# Fitting a minibinder to a phosphopantetheine-binding protein

We begin with a helical minibinder of 94 residues, which lays its third and fourth helices against a phosphopantetheine-binding protein from Nocardiopsis. Every structure and binding outcome here comes from computation, and none has been measured.

Our target, possibly a single domain of that protein: MFDKDDVRTRIVEFLGEIYPDRDDISITLRMTDLDSFGIVQLLLALEEHYDVAVLEEMSRFQGEGLEQFADFFSGIGVDTAPAATE

Our starting binder: SDEAERELIEAQLEALEEIEESSDEYTTEELEEKLEEVLDRLEESENPEVRRARRQVAKALETIFKRYGNSEIARRLILIFIDYLIELLRRLLQ

The two are predicted to dock like this:
């Protein structure tokens, strides 16, 4: 499990890099406020930074917001990077 | 020049649209190769938005194959990248 505050900070930082011209980047955004490529870039950045596989787990995420996603992602990071897949 | 840039964008948009239309005829590896050909051509673009998009897609593509290999996940993501580039290039030609 990763530190939730660190995960939230990293998400906002990565989104700022992905969308350098947006001024509404914050942890309060919804996933539907992002386009599919932006979401993929975020997921890949998180996977690389935290060395976990999150793309296979996205079907289990039930929330709508980035804050809920950060909480979900924090739970993936324990040495239990899921052997159970997708 | 503006004319050369427009011709470059139009050519790559046409290529991407053909790849998307015929995507069920290609393996994942073939889709990746076709997308990489487009990315190589887009390196010639002088438009800052195109250059940034090219770098982002190229990095994402490299990361996907490193982490997921030649997989159905990689295939689905490549199709997302192709669609993103199509929408970008269409907007630039308006």
């Amino acid at each position: 499990m990763f530190d939730k505050d660190d995960v939230r900070t990293r998400i906002v930082e990565f989104l700022g890099e992905i969308y350098p011209d947006r001024d509404d980047i914050s942890i309060t955004l919804r996933m539907t406020d992002l386009d599919s490529f932006g979401i993929v870039q975020l997921l890949l950045a998180l996977e690389e930074h935290y060395d976990v596989a999150v793309l296979e787990e996205m079907s289990r995420f039930q929330g709508e917001g980035l804050e809920q996603f950060a909480d979900f992602f924090s739970g993936i990071g324990v040495d239990t990077a899921p052997a159970a897949t997708e | 020049s503006d004319e050369a840039e427009r011709e470059l964008i139009e050519a790559q948009l046409e290529a991407l649209e053909e790849i998307e239309e015929s995507s069920d005829e290609y393996t994942t590896e073939e889709l990746e190769e076709k997308l990489e050909e487009v990315l190589d051509r887009l390196e010639e673009s002088e438009n800052p938005e195109v250059r940034r998009a090219r770098r982002q897609v190229a990095k994402a593509l490299e990361t996907i194959f490193k982490r997921y290999g030649n997989s159905e996940i990689a295939r689905r993501l490549i199709l997302i990248f192709i669609d993103y580039l199509i929408e970008l290039l269409r907007r630039l030609l308006q």

Along helix 3, binder Arg52 and Gln56 meet the target near its Ile18 and Asp21, while Arg67 and Tyr68 reach target Glu47. In between, mostly nonpolar side chains from both helices cover target Phe37, Val40 and Leu44. We compare each variant with the current lead, the best design so far, beginning with this one.

## 1. Gln56Thr and Arg67His

Both edits fall in helix 3. Gln56 hydrogen-bonds to the backbone of target Ile18 and touches target Phe37 and Gln41. Arg67 makes a salt bridge with target Glu47 and a hydrogen bond to the target's Val52 backbone.

Judged against the current lead, this variant's predicted hold is far looser. It cannot be placed reliably on the target, so we have no new contacts to inspect. Perhaps the shorter side chains cannot reach their partners.

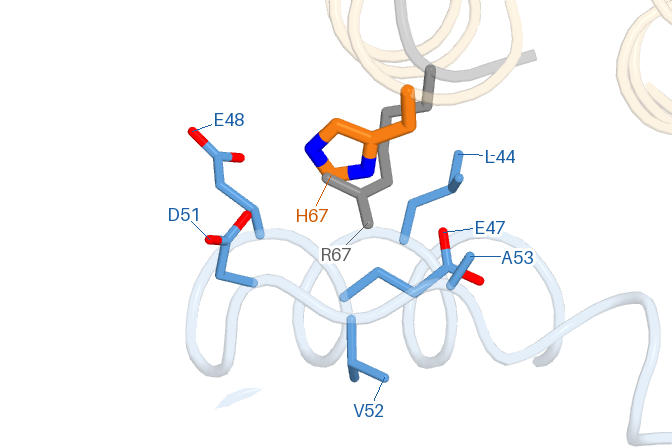
Arg67His, with the old side chain gray, the new one orange, and target Leu44, Glu47, Asp51 and Val52 blue. In every panel, a dashed line is a polar contact in that particular model; a bond that most other predictions lack is treated as absent in the text.

## 2. Phe81Tyr

Phe81, in helix 4, rests against target Phe37 and Val40.

In the presence of Phe81Tyr, modelled binding appears diminished. The ring keeps those partners and adds a hydrogen bond to target Gln41, but binder Val57 loses touch with target Phe37. Accommodating the hydroxyl may cost more in packing than the new bond returns.

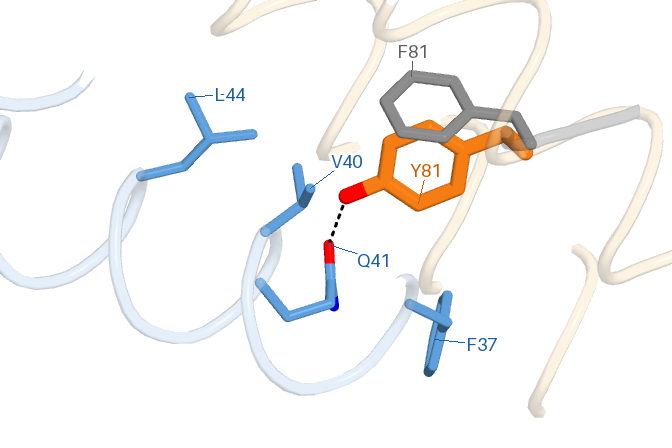
Phe81Tyr beside target Phe37, Val40, Gln41 and Leu44.

## 3. Tyr68Ile and Ile73His

Tyr68, in helix 3, hydrogen-bonds to target Glu47 and leans on target Leu55. Ile73, in helix 4, lies against target Glu56.

With these edits in place, predicted binding is much weaker than for the current lead. Ile68 keeps only target Leu55, and His73 just grazes target Glu56. Losing the hydrogen bond is a plausible cause, though either edit could be responsible.

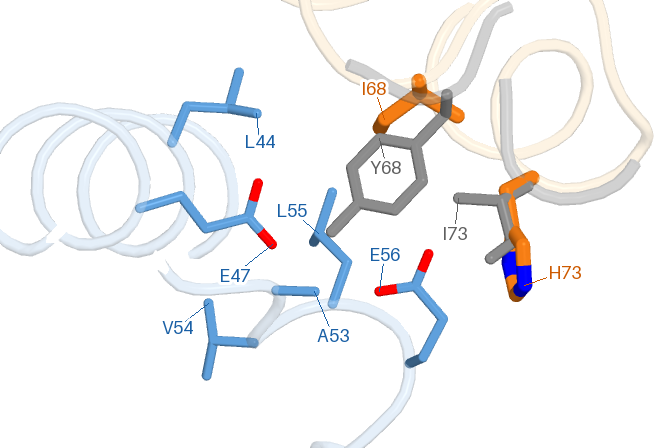
Tyr68Ile and Ile73His near target Glu47, Leu55 and Glu56.

## 4. Lys66Arg and Tyr84His

Lys66, in helix 3, has no lasting partner on the target. Tyr84, in helix 4, sits against target Phe37.

The computed binding outlook is likely positive, and this variant becomes the current lead. Arg66 forms a salt bridge with target Glu48, while His84 stays on target Phe37. Arginine's long reach and broad charged group may suit that carboxylate, but we cannot divide the credit between the edits.

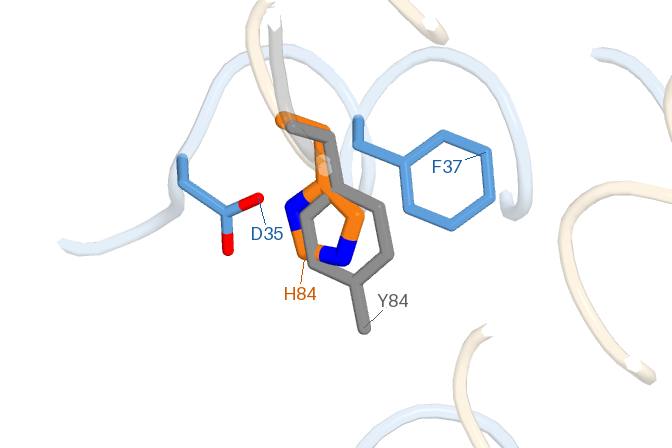
Tyr84His beside target Asp35 and Phe37.

## 5. Thr63Ile and Ile64Leu

These neighbours in helix 3 both touch target Leu44, and Thr63 also meets target Glu48.

Judged against the current lead, the predicted hold is firmer, so we carry both edits forward. Ile63 keeps the same partners, Leu64 only brushes target Leu44, and binder Arg67 gains a salt bridge with target Asp51. Isoleucine may cover the target's leucine better than polar threonine does, although the change next door could matter too.

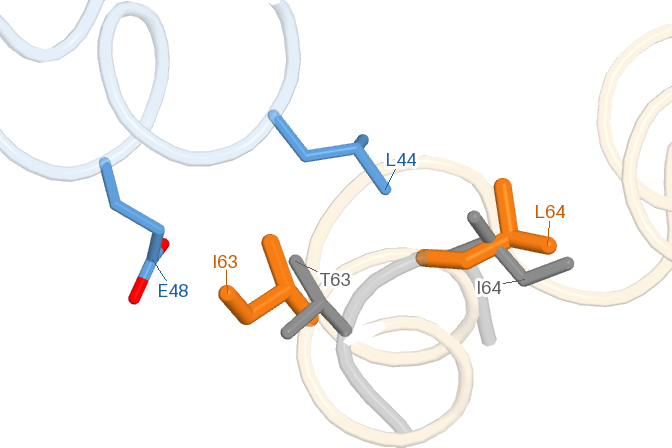
Thr63Ile and Ile64Leu with target Leu44 and Glu48.

## 6. Arg66Tyr and Phe81Leu

Arg66 pairs its charge with target Glu48, and Phe81 spans target Phe37 and Val40.

In the presence of these edits, modelled binding appears greatly diminished. Tyr66 finds no stable partner, and Leu81 reaches only target Phe37. Binder Leu64 settles onto target Leu44, but binder Arg67 loses a hydrogen bond to the backbone of target Glu47. The missing charge and the smaller nonpolar side chain may both contribute.

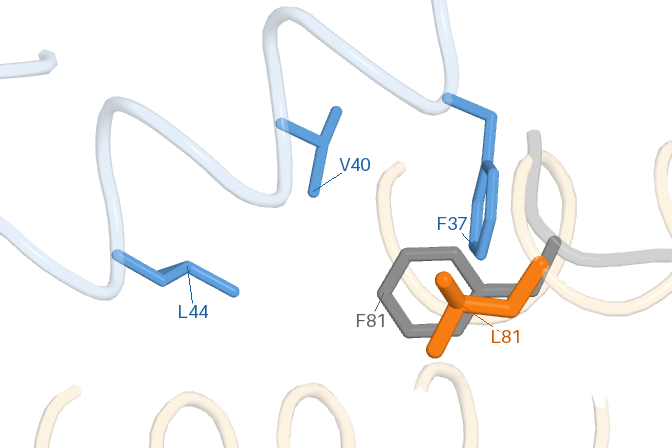
Phe81Leu near target Phe37, Val40 and Leu44.

## 7. Gln56Asn and Ile63Tyr

Recall that Gln56 reaches the target's Ile18 backbone, Phe37 and Gln41. Ile63 covers target Leu44 and Glu48.

With both edits in place, binding is expected to be far weaker than for the current lead. Asn56 retains only target Phe37. Tyr63 adds a hydrogen bond to target Glu47, while binder Arg67 loses its bond to that residue's backbone. Asparagine carries glutamine's amide on a shorter arm, so reach may be the problem, though the bulky tyrosine is also a suspect.

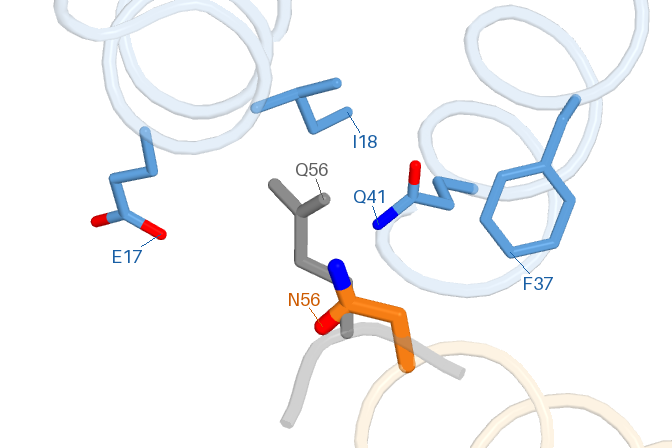
Gln56Asn with target Glu17, Ile18, Phe37 and Gln41.

## 8. Tyr68Arg

In the current lead, Tyr68 hydrogen-bonds to target Glu47 and also lies against target Leu55 and Glu56.

The predicted outlook for Tyr68Arg is likely positive, and the edit joins the current lead. Arg68 forms salt bridges with target Glu47 and Glu56 while staying on target Leu55. This edit stands alone, so it earns the credit. Arginine probably suits the spot because its tip complements the acids while its hydrocarbon stem can still meet the leucine.

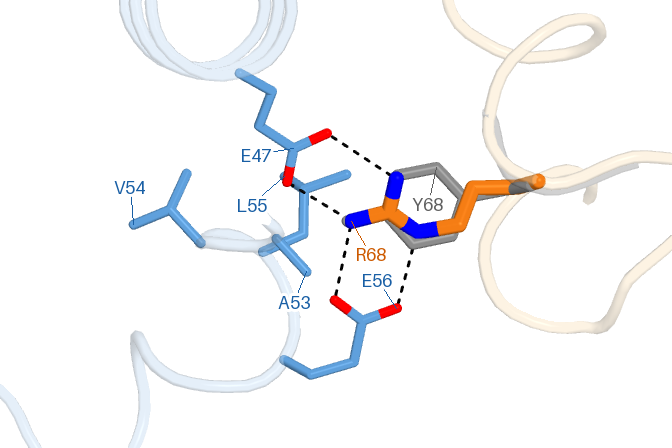
Tyr68Arg among target Glu47, Leu55 and Glu56.

## 9. Gln56Thr

Now we change only Gln56, the partner of the target's Ile18 backbone, Phe37 and Gln41.

Judged against the current lead, the computed hold is much looser. Thr56 touches only target Phe37, and salt bridges disappear between binder Arg52 and target Asp21 and between binder Arg67 and target Glu48. Short, branched threonine apparently cannot fill glutamine's place, and the seating of helix 3 may shift as a result.

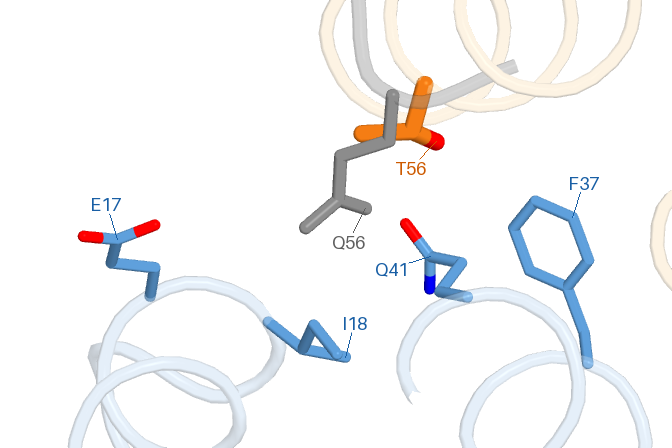
Gln56Thr beside target Glu17, Ile18, Phe37 and Gln41.

## 10. Ile9Phe

Ile9 belongs to helix 1 and has no regular contact with the target.

In the presence of Ile9Phe, predicted binding appears unaffected, and we keep the current lead. Phe9 also stays off the interface, which probably explains the result. Binder Arg68 slips off target Leu55 at no evident cost.

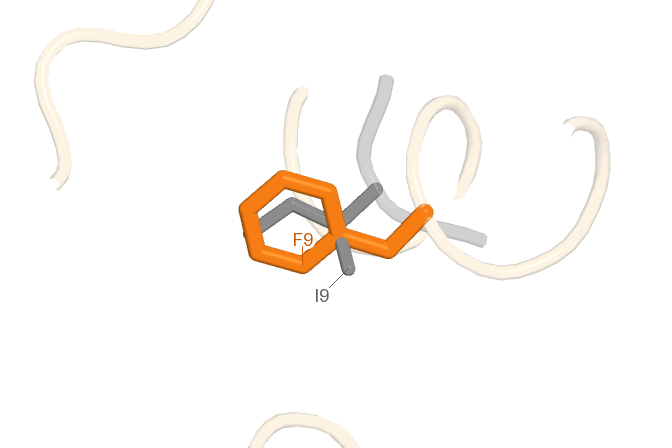
Ile9Phe, with no target residue close enough to draw.

## 11. Glu3Pro and Ser22Asn

Glu3 and Ser22 also sit in helix 1, and neither engages the target.

With these edits in place, modelled binding is about the same as for the current lead, so neither is retained. The new side chains make no lasting contacts. Proline can disrupt a helix, but it may be tolerated this near the start of one.

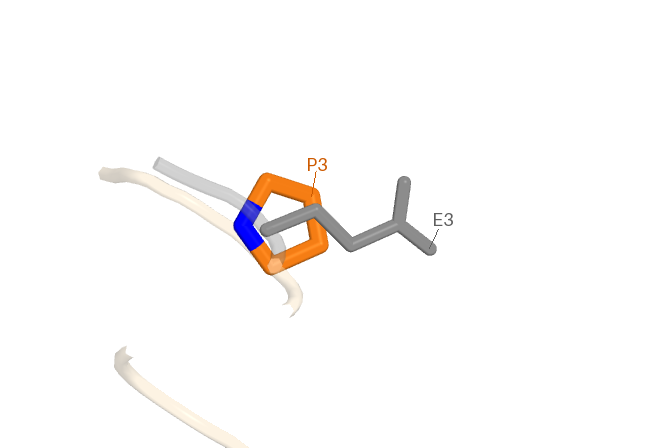
Glu3Pro, with no target residue in drawing range.

## 12. Gln56Thr and Ile73Val

Gln56 bonds to the target's Ile18 backbone beside its Phe37 and Gln41, while Ile73 now rests on target Leu55 and Glu56.

The computed outlook for this pair is strongly negative. Thr56 keeps target Phe37 and Gln41 but lacks the hydrogen bond, and Val73 keeps only target Leu55. Binder Arg52 also lets go of target Pro20 and Asp21. Since Gln56Thr alone gives a large predicted loss, we learn little about the valine.

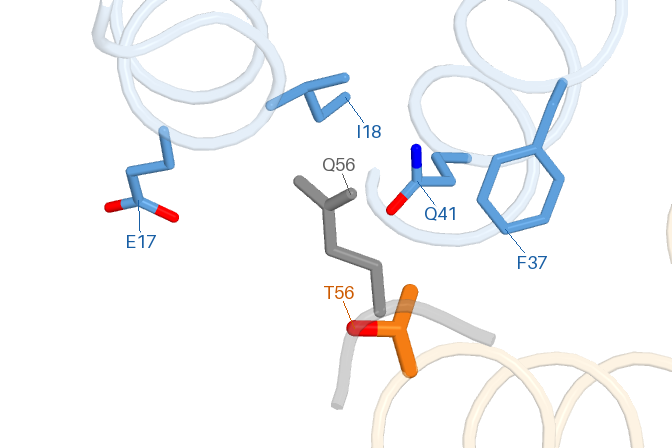
Gln56Thr near target Glu17, Ile18, Phe37 and Gln41.

## 13. Arg52Lys and Phe81Tyr

Arg52, in helix 3, lies on target Pro20 and forms a salt bridge with target Asp21. Phe81 covers target Phe37 and Val40.

Judged against the current lead, the predicted hold is far looser. Lys52 loses the salt bridge and only skims target Pro20, while Tyr81 keeps the ring's partners. Binder Gln56 leaves target Gln41, and binder Arg68 leaves target Leu55. Tyrosine was unfavorable alone in an earlier design, and lysine's shorter reach may add to the loss.

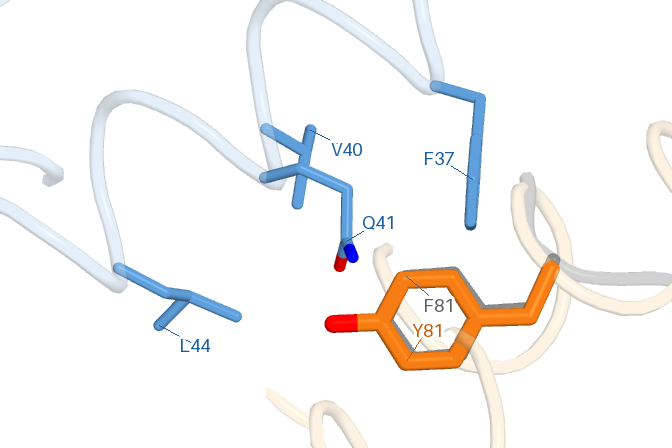
Phe81Tyr with target Phe37, Val40, Gln41 and Leu44.

## 14. Asp24Gly and Glu43Lys

Neither Asp24, in helix 1, nor Glu43, in helix 2, has a consistent partner on the target.

In the presence of these edits, computed binding appears unaffected, and the current lead stands. Gly24 and Lys43 find no partners either. Making the binder more positive seems to do little when the charge sits away from the target's acids.

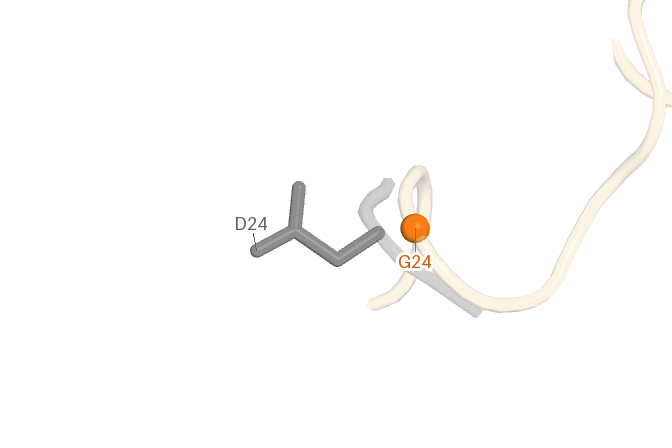
Asp24Gly, with no target residue near enough to show.

## 15. Phe81Met

We return to Phe81 and its contacts with target Phe37 and Val40.

With Phe81Met in place, predicted binding is about the same as for the current lead, which keeps phenylalanine. Met81 touches only target Phe37, so contact with target Val40 seems dispensable here. A long, flexible, nonpolar side chain may be an adequate substitute for the ring.

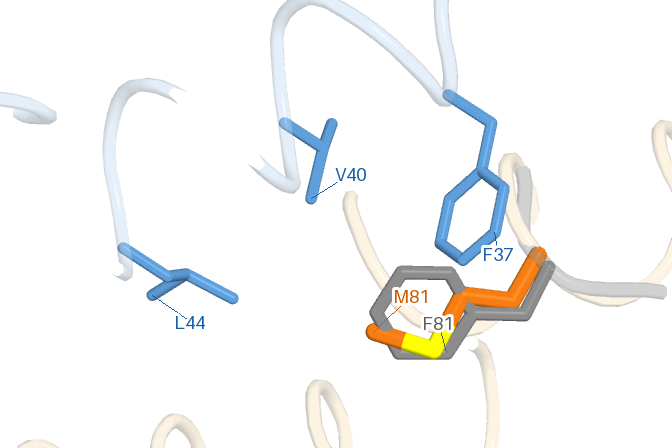
Phe81Met beside target Phe37, Val40 and Leu44.

## 16. Ser22Asn

Ser22, off the interface in helix 1, now changes on its own.

The predicted binding outlook is likely neutral, and we leave the edit behind. Asn22 does not engage the target, consistent with what we saw when it accompanied Glu3Pro.

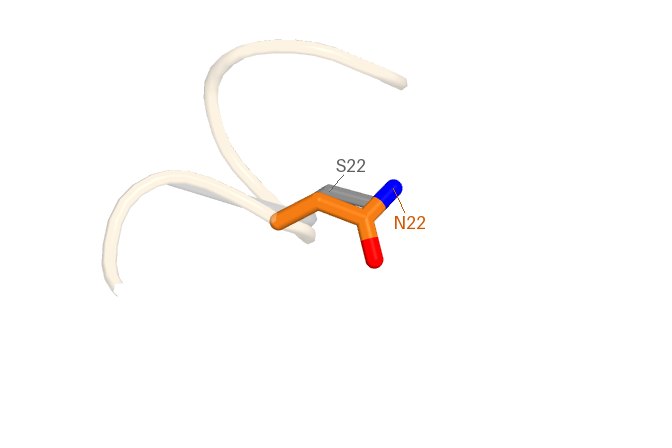
Ser22Asn, with no target residue close enough to appear.

## 17. Glu5Asp and Leu77Thr

Glu5, in helix 1, has no settled target contact. Leu77, in helix 4, touches target Val40 and Leu55.

Judged against the current lead, the modelled hold is neither firmer nor looser, and neither edit is kept. Asp5 remains uninvolved, and Thr77 retains only target Val40. Binder Arg67 gains packing against target Asp51 and Val52. Yet the binder loses Arg52's salt bridge, along with the hydrogen bonds from Gln56 and Arg67 to the target's Ile18 and Glu47 backbones. The contacts do not explain why this costs so little.

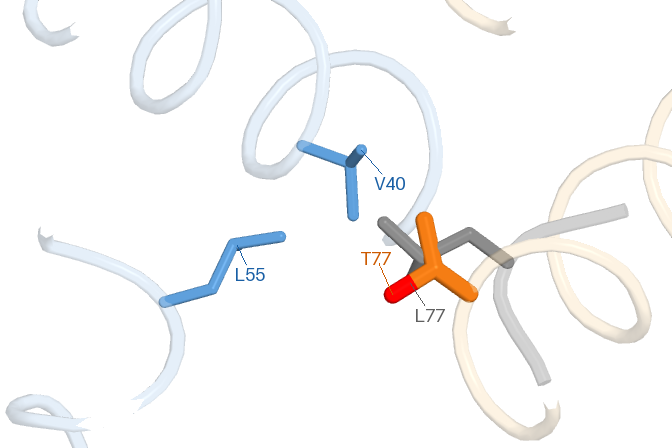
Leu77Thr with target Val40 and Leu55.

## 18. Ile63Leu and Arg68Leu

Ile63 lies on target Leu44 and Glu48. Arg68 bridges target Glu47 and Glu56 and touches target Leu55.

In the presence of these edits, predicted binding appears sharply diminished. Leu63 keeps the same partners, whereas Leu68 keeps only target Leu55. The lost salt bridges are the likeliest cause, though we cannot clear Ile63Leu.

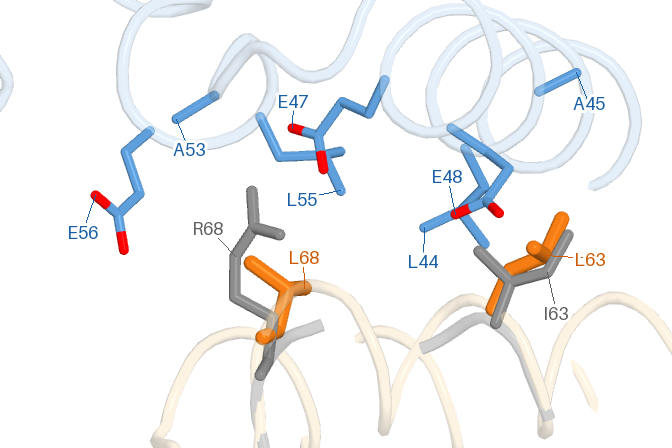
Arg68Leu and Ile63Leu near target Leu44, Glu47, Glu48, Leu55 and Glu56.

## What this target wants from a binder

The best design overall is variant 8, which carries Thr63Ile, Ile64Leu, Lys66Arg, Tyr68Arg and Tyr84His. Its interface is confidently modelled, and its predicted binding is far better than the starting design's.

Its sequence: SDEAERELIEAQLEALEEIEESSDEYTTEELEEKLEEVLDRLEESENPEVRRARRQVAKALEILFRRRGNSEIARRLILIFIDHLIELLRRLLQ

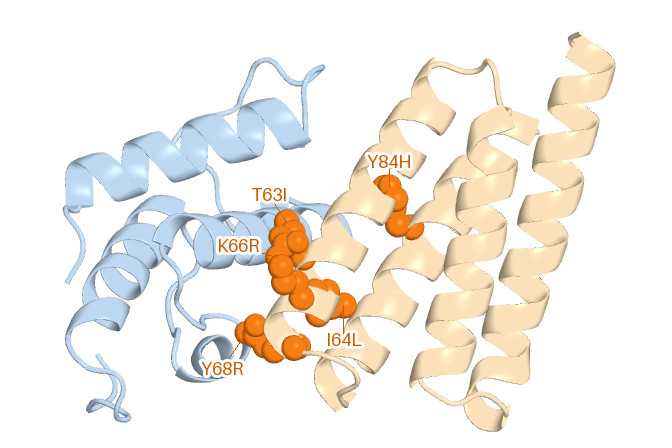
The final complex, with the target pale blue, the binder pale orange, and side chains that differ from the start as orange spheres.

First, the predictions favor arginines at binder positions 66, 67 and 68, facing the target's acidic Glu47, Glu48, Asp51 and Glu56. The cleanest evidence is at 68.

Second, they favor nonpolar cover for target Phe37, Val40, Leu44 and Leu55. Binder Val57, Ile63, Ile73, Leu77 and Phe81 supply it, joined by the ring of His84. There is some latitude, with methionine tolerated at 81 and threonine at 77.

Third, they favor keeping glutamine at binder position 56, near target Ile18, with binder Arg52 facing target Asp21. Glutamine's overall fit may matter more than its hydrogen bond, which variant 17 loses without a clear penalty.

The predictions argue against shortening residue 56 or putting tyrosine at 81 and, from paired edits only, against a purely nonpolar side chain at 68. The edits tried in helices 1 and 2 make little predicted difference.